The target is glycerophosphodiester phosphodiesterase from the TACK group.

Target sequence: MVFVIGHRGAKAYEPENTLRSLARALTFGVDAVEVDVRACKDGALVVIHDETVDRTTNGKGKVKDLTLNQLKRLDAGMGEKIPLLSEVLDFVKGKSMLLIEIKEKGIEDRVVKEVIDRDMLGDVVFISFYHTSIAKVKDLAPKSKTGIIFTCEPVDPADLAVKAKAEVLLPSYMTLTEHVVKKAHEKGLMVYTWVLNKPEEIIAALELGVDGFASDKPDLAVKYAKKQRTLLTW

Starting minibinder: MSKSTWEDVEDLLTMLDVLEKRLNENLQSKDPNPEREARLQRFIALVQKQIPIDVRRVERNDGGDDDDDDDDRDR

This is the structural model for those sequences.
């Protein structure tokens, strides 16, 4: 069964990385939602993709230069606030799996602690472009599920994940090949590709045998994932 | 229970078009992969089999013949 992930919630339809966006993705029947995590000036873990607030809010400046109080005064779209990671975890608990993208080094212990404190280690996949952060997450929480994100064309894609002690490879769709999927599966690893927003992309990834994918349009994603599931059952 | 719509048929036709293009691309490559070719052919066959099933279901719904052969044992 192919795992459908709402990218920053339902980014095509709602303000990305907000509770509103996550709620919308759940209405379409995704298997998981994905969010991006950074630390602000006073060390609070906030859910936002960019290093700055400029693109997704009515404010300006670097996330690391703004306090939580300053961030919470901003409009993140349609009256939404920039969430705390804790607020996202509390929202999705009992409702959905969560992929947490760690966007900066040095916050791994705090991110893992928020998840462990909620008894949600089994409901989360920690992912990052910083493969060393993923290795650190695994050291902090050996039972964690983790994934490595990459855009390169690795010579040995499964070895990258094994070296990071990760269970999931998250290649960009631009570098996804049958070879990546085959090598991952030979090692008992999973492949989640990103970001698929067109029927052609979704159908192609399904044909290559990915285990999951992220989409900004989770309604479209669920539709084609459901078609594949129906065809493989009577 | 939801009944099939013409949108469902259109989605399957889209899948078929994409899969046939990918099969042709594999067959025309310098190094065709026979395992992938077989997987593509199986997927295409499943989509092809489902299209007339869904067409018949949509036509029955439009004609008002609910529950007529819903348990088709030929699947």

All structures here, and all verdicts on whether a change strengthens, weakens or preserves binding, are computed rather than measured.

What happens with aspartate in place of Met15, in the binder's first helix?

Result: Predicted binding is far weaker. Met15 lies against the target's Ile203, Tyr224 and Lys227, whereas the aspartate version has no reliable bound structure. A short, charged side chain is probably a poor cover for this largely greasy patch. The starting design remains the template for further replacements.

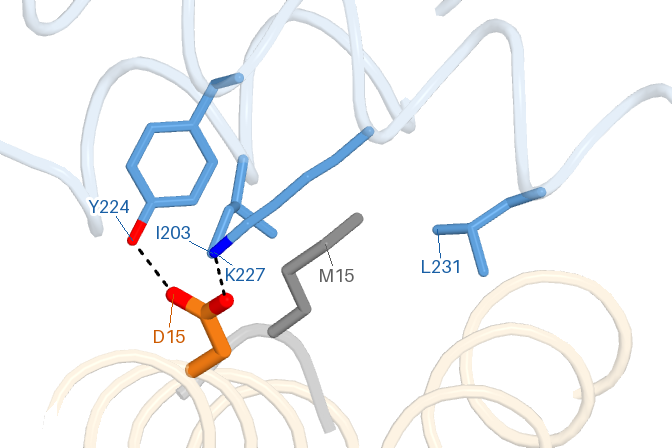
Aspartate in place of Met15 near the target's Ile203, Tyr224 and Lys227, with the old side chain gray, the new one orange and target residues blue. Here and below, any dashes link polar atoms that lie close in one sampled model; a bond that most other predictions lack is treated as absent in the text.

How does lysine in place of Arg39, in the second helix, fare?

Result: The replacement is predicted to be neutral. Arg39 forms salt bridges with the target's Glu178 and Glu207 and hydrogen-bonds to the Glu207 backbone. Lysine keeps the charge but only grazes Glu207, so those links seem less important than they look. The template keeps arginine.

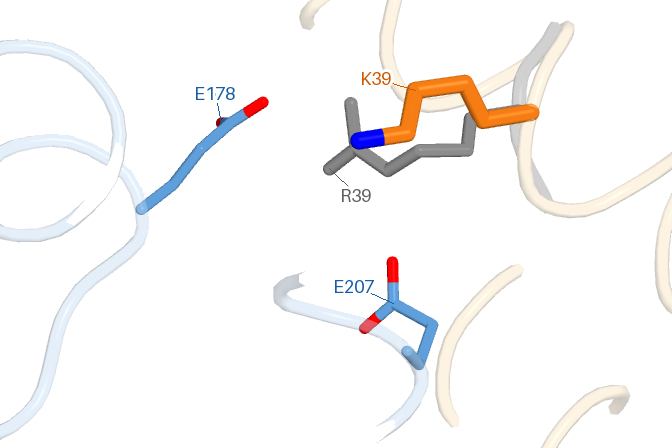
Lysine in place of Arg39, with the target's Glu178 and Glu207.

What about arginine in place of Asp8, together with leucine in place of Arg39?

Result: This design underperforms badly in silico and is dropped. It cannot be placed on the target with confidence. In the template, Asp8 pairs with the target's Lys227, which arginine might repel, while leucine cannot reproduce Arg39's bonds to the target's glutamates. Either replacement could be responsible.

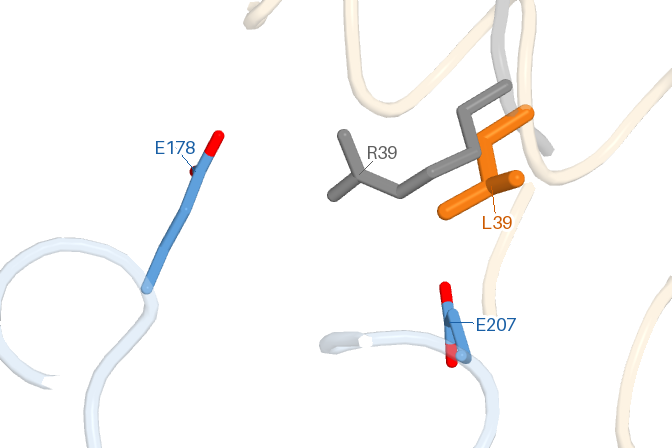
Leucine in place of Arg39, with the target's Glu178 and Glu207.

What comes of asparagine in place of Phe43 and alanine in place of Val47, both in the second helix?

Result: The pair is expected to hurt, so the template stands. Phe43 rests on the target's Gln228; asparagine instead meets Leu232 and hydrogen-bonds to the Thr233 backbone. Alanine loses Val47's light touch on the target's Leu231. The binder's first helix also suffers, with Asp8 and Met15 both leaving Lys227. Reduced hydrophobic bulk may unsettle the fit, though the two effects cannot be separated.

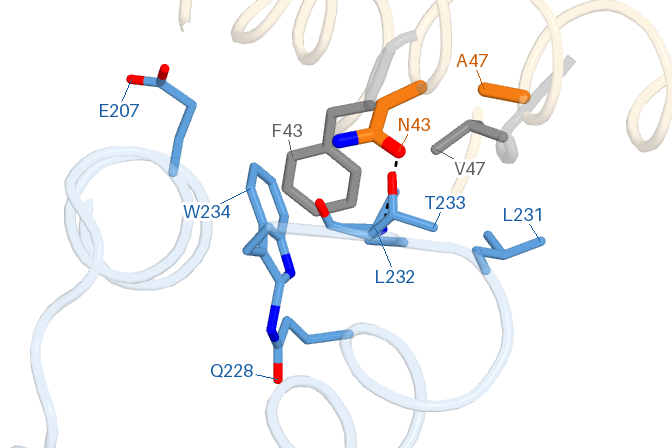
Asparagine in place of Phe43 and alanine in place of Val47, near the target's Gln228, Leu231, Leu232 and Thr233.

And tyrosine in place of Leu19, in the first helix?

Result: This design is predicted to bind better and becomes the template. Tyrosine keeps leucine's contacts with the target's Ile203 and Glu207, reaches Leu231 and hydrogen-bonds to Gln228. The binder's Asp11 also gains a salt bridge with the target's Lys227, although Arg39 loses its bridge to Glu178. A long ring with a polar tip plausibly suits this mixed surface.

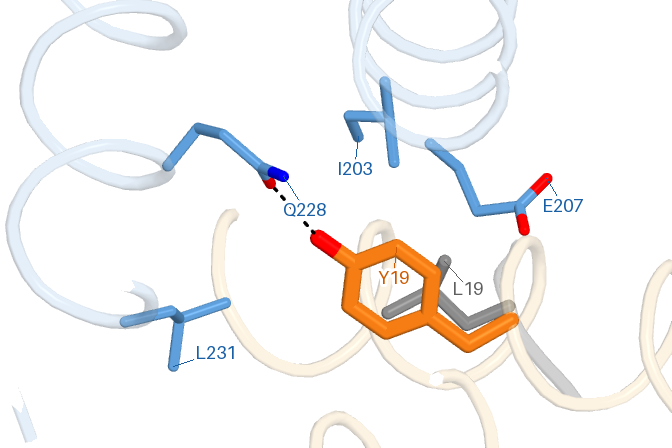
Tyrosine in place of Leu19, among the target's Ile203, Glu207, Gln228 and Leu231.

What follows from leucine in place of Arg22, in the first helix, and glutamate in place of Arg42, in the second?

Result: The combination outperforms the template in silico, and both replacements are carried forward. Arg22 touches the target's Ala204, hydrogen-bonds to its backbone and pairs with Glu207. Leucine gives up the polar links and simply sits against both residues, while the binder's Arg39 regains its bridge to Glu178. Position 42 has no lasting target contact before or after. Leucine may suit the small, nonpolar Ala204, but the charge reversal at 42 could also contribute.

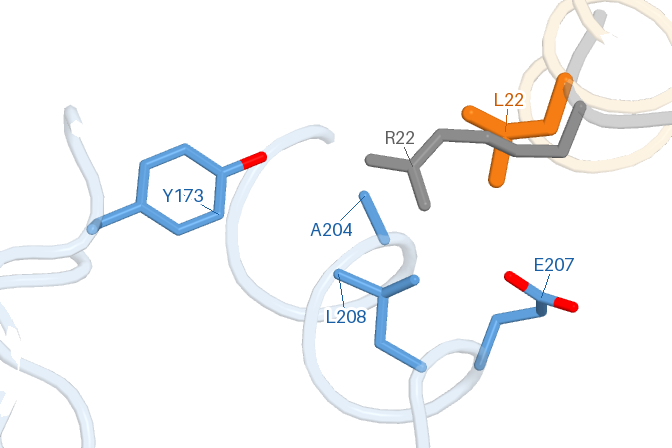
Leucine in place of Arg22, near the target's Ala204, Glu207 and Leu208.

Does arginine in place of Lys49, in the second helix, make a difference?

Result: Predicted binding is essentially unchanged, and the replacement is not kept. Lys49 has no persistent contact with the target, and arginine merely brushes its Trp234, as befits a position on the fringe of the interface.

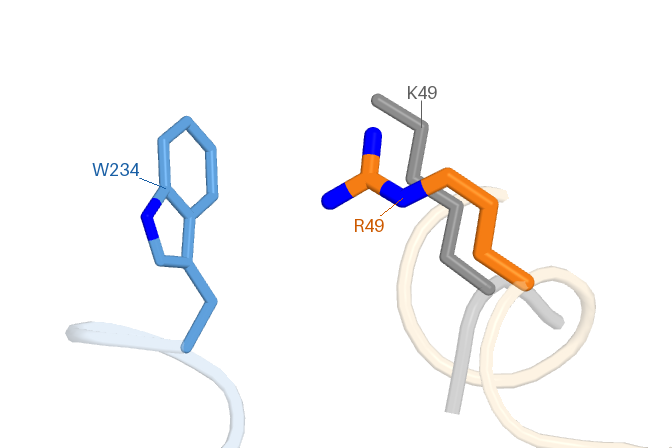
Arginine in place of Lys49, beside the target's Trp234.

How does the binder respond to leucine in place of Val18 and lysine in place of Arg36, one in each helix?

Result: The pair is predicted to be strongly deleterious and is set aside. Val18 nestles against the target's Glu200 and Ile203, and Arg36 pairs with Glu207; with both replaced, no dependable complex emerges. Leucine may be too large, or lysine may miss the geometry of arginine's broad, flat tip. This design cannot tell us which.

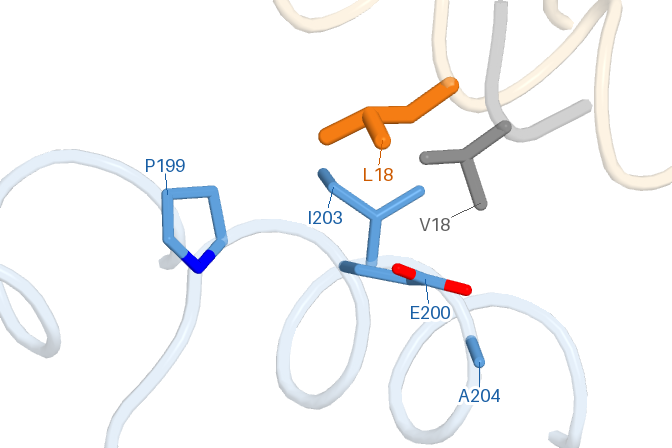
Leucine in place of Val18, near the target's Pro199, Glu200, Ile203 and Ala204.

What does lysine in place of Gln50, in the second helix, do?

Result: It is expected neither to help nor to hurt. Gln50 leans on the target's Trp234, while lysine leans on Leu231, which the binder's Met15 now also reaches. One peripheral contact apparently substitutes for another, and the template retains glutamine.

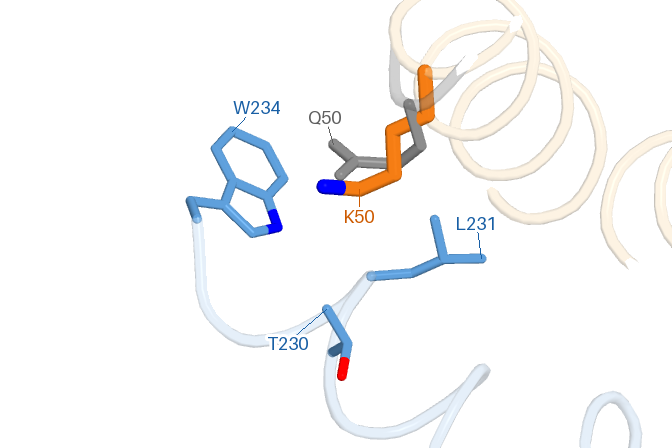
Lysine in place of Gln50, with the target's Thr230, Leu231 and Trp234.

What if the only change is tyrosine in place of Arg36?

Result: The design is predicted to bind much worse, and arginine stays. Tyrosine cannot make Arg36's salt bridge with the target's Glu207, and the model finds no convincing way to dock the binder. A bulky, uncharged ring seems ill suited to this acidic spot.

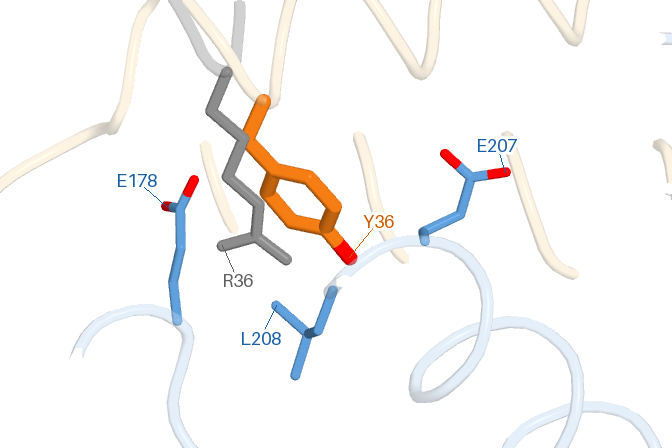
Tyrosine in place of Arg36, near the target's Glu178, Glu207 and Leu208.

Where do asparagine in place of Arg39 and tryptophan in place of Phe43 lead?

Result: Together they are predicted to be neutral, and neither is adopted. Asparagine gives up Arg39's salt bridges to the target's Glu178 and Glu207, only skimming the latter. Phe43 contacts Glu207 and Leu232 in this template; tryptophan covers Gln228, Leu231 and Leu232, while the binder's Leu46 and Val47 lose Leu231. Gains and losses may cancel, but as with lysine earlier, Arg39's bridges look dispensable.

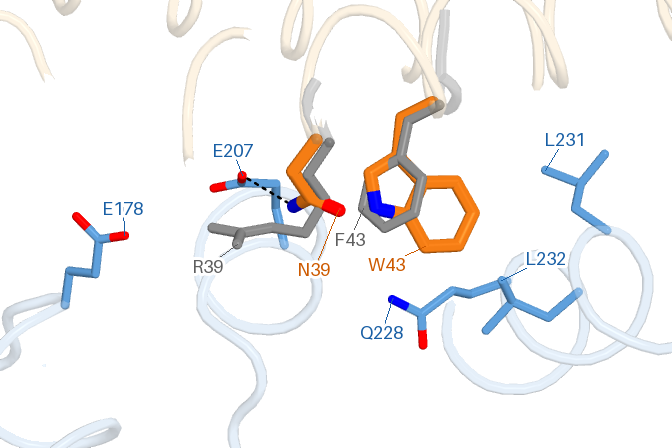
Asparagine in place of Arg39 and tryptophan in place of Phe43, with the target's Glu178, Glu207, Gln228, Leu231 and Leu232.

What is the effect of phenylalanine in place of Val18?

Result: Predicted binding drops sharply, so valine is retained. The ring meets the same target residues, Glu200 and Ile203, while the binder's Asp11 loses its hydrogen bond to the target's Tyr224. These contacts hardly explain so large a fall. Crowding is one possibility, which would also fit the earlier design carrying leucine here.

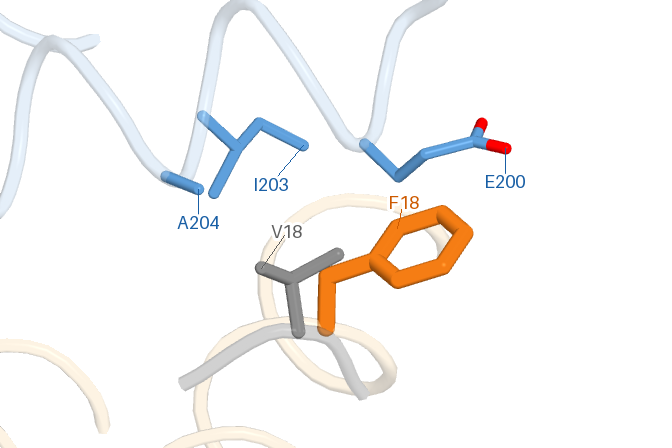
Phenylalanine in place of Val18, with the target's Glu200, Ile203 and Ala204.

How about glutamine in place of Asp8, early in the first helix?

Result: This one underperforms in silico and is not taken up. Aspartate's salt bridge with the target's Lys227 dwindles to a glancing contact with glutamine. The negative charge appears to matter, consistent with the poor showing of the design that had arginine here.

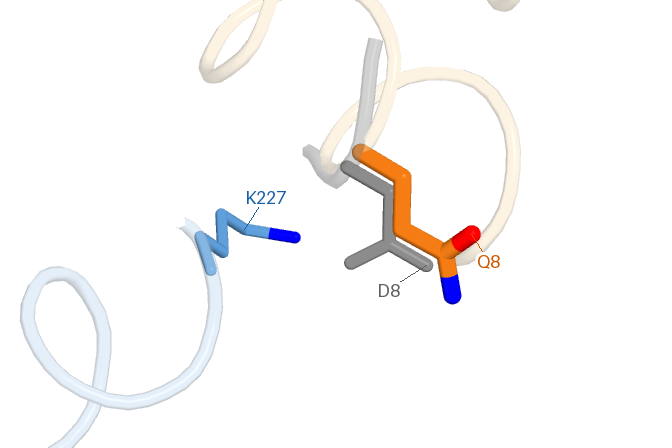
Glutamine in place of Asp8, beside the target's Lys227.

What happens when isoleucine in place of Arg36 accompanies tryptophan in place of Phe43?

Result: The combination is expected to hurt severely and is discarded. The modelled binder shifts to another site. Position 36 leaves the target's Glu207 for its Phe91, and position 43 leaves Glu207 and Leu232 for the target's Leu19, Arg20, Ala23, Glu80 and Phe91. Since Trp43 appeared in a neutral design, and every design lacking Arg36 has fared badly, losing the arginine is the likelier cause.

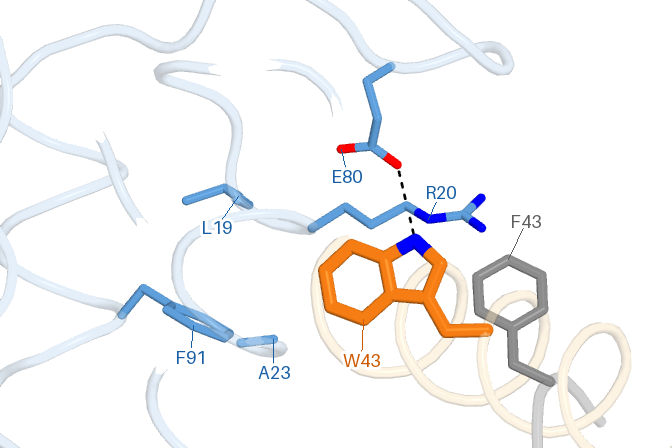
Tryptophan in place of Phe43, with the template overlaid on this design's pose, near the target's Leu19, Arg20, Ala23, Glu80 and Phe91.

What does aspartate in place of Lys21, in the first helix, bring?

Result: Predicted binding is weaker, and the template keeps lysine. Lys21 forms a salt bridge with the target's Glu200, whereas aspartate makes no sustained contact. The reversal probably turns an attraction into a repulsion.

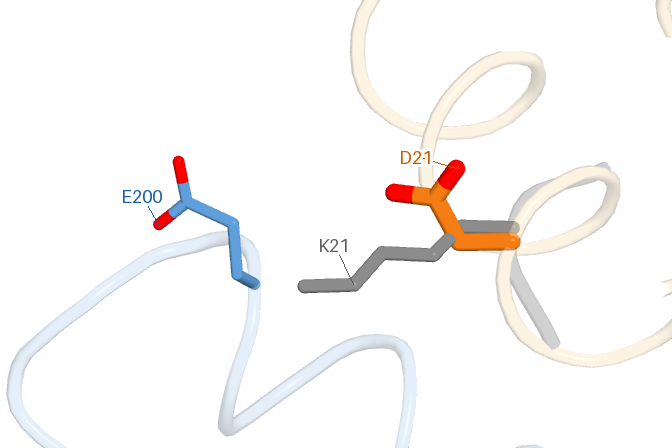
Aspartate in place of Lys21, with the target's Glu200.

How does serine in place of Asn33, in the loop between the helices, turn out?

Result: The replacement is predicted to be beneficial and is kept. Serine hydrogen-bonds to the target's Glu178, just as asparagine does. The binder's Arg36 now also lies against the target's Leu208, and Phe43 against Gln228, although Leu22 loses Glu207 and Glu35 comes close to the like-charged Glu178. The smaller side chain may let the second helix settle more comfortably.

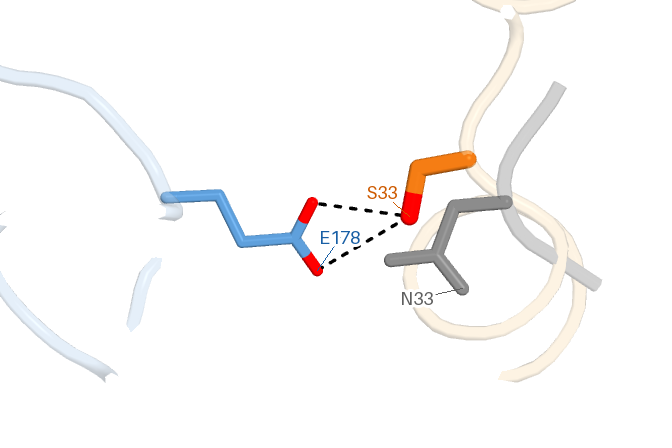
Serine in place of Asn33, with the target's Glu178.

That design is the best overall, combining Tyr19, Leu22, Ser33 and Glu42. It far outperforms the starting binder in silico, and its interface is modelled with confidence.

Final minibinder: MSKSTWEDVEDLLTMLDVYEKLLNENLQSKDPSPEREARLQEFIALVQKQIPIDVRRVERNDGGDDDDDDDDRDR

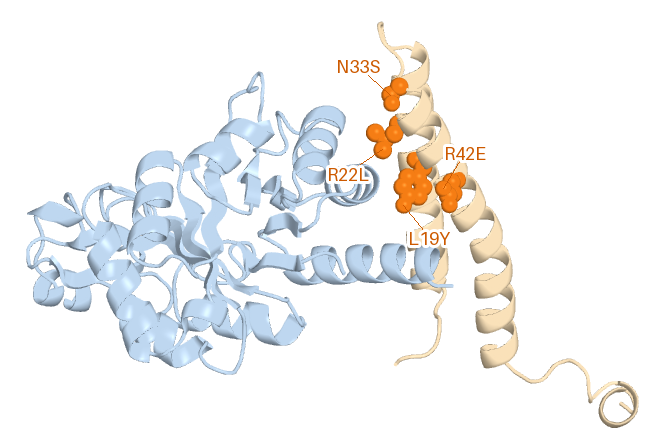
The final complex, with the target pale blue, the binder pale orange and side chains that differ from the start as orange spheres.

For this target, the predictions favor a nonpolar center flanked by matching charges. In the binder's first helix, that means methionine at 15, compact valine at 18 and tyrosine at 19, all gathered on the target's Ile203. Leucine at 22 covers Ala204, though its predicted benefit is seen only alongside Glu42. In the second helix, an aromatic residue at 43, with Leu46 and Val47, covers the region around the target's Leu231 and Leu232.

Around that center, the predictions favor the binder's acidic Asp8 and Asp11 facing the target's Lys227 and Lys223, lysine at 21 near Glu200, arginine at 36 against Glu207, and a small hydrogen-bonding residue at 33 beside Glu178. Binder positions 39, 49 and 50 look more forgiving. The changes to avoid are aspartate at 15 or 21, extra bulk at 18, loss of the acid at 8, shrinking 43 and 47 together, and giving up Arg36.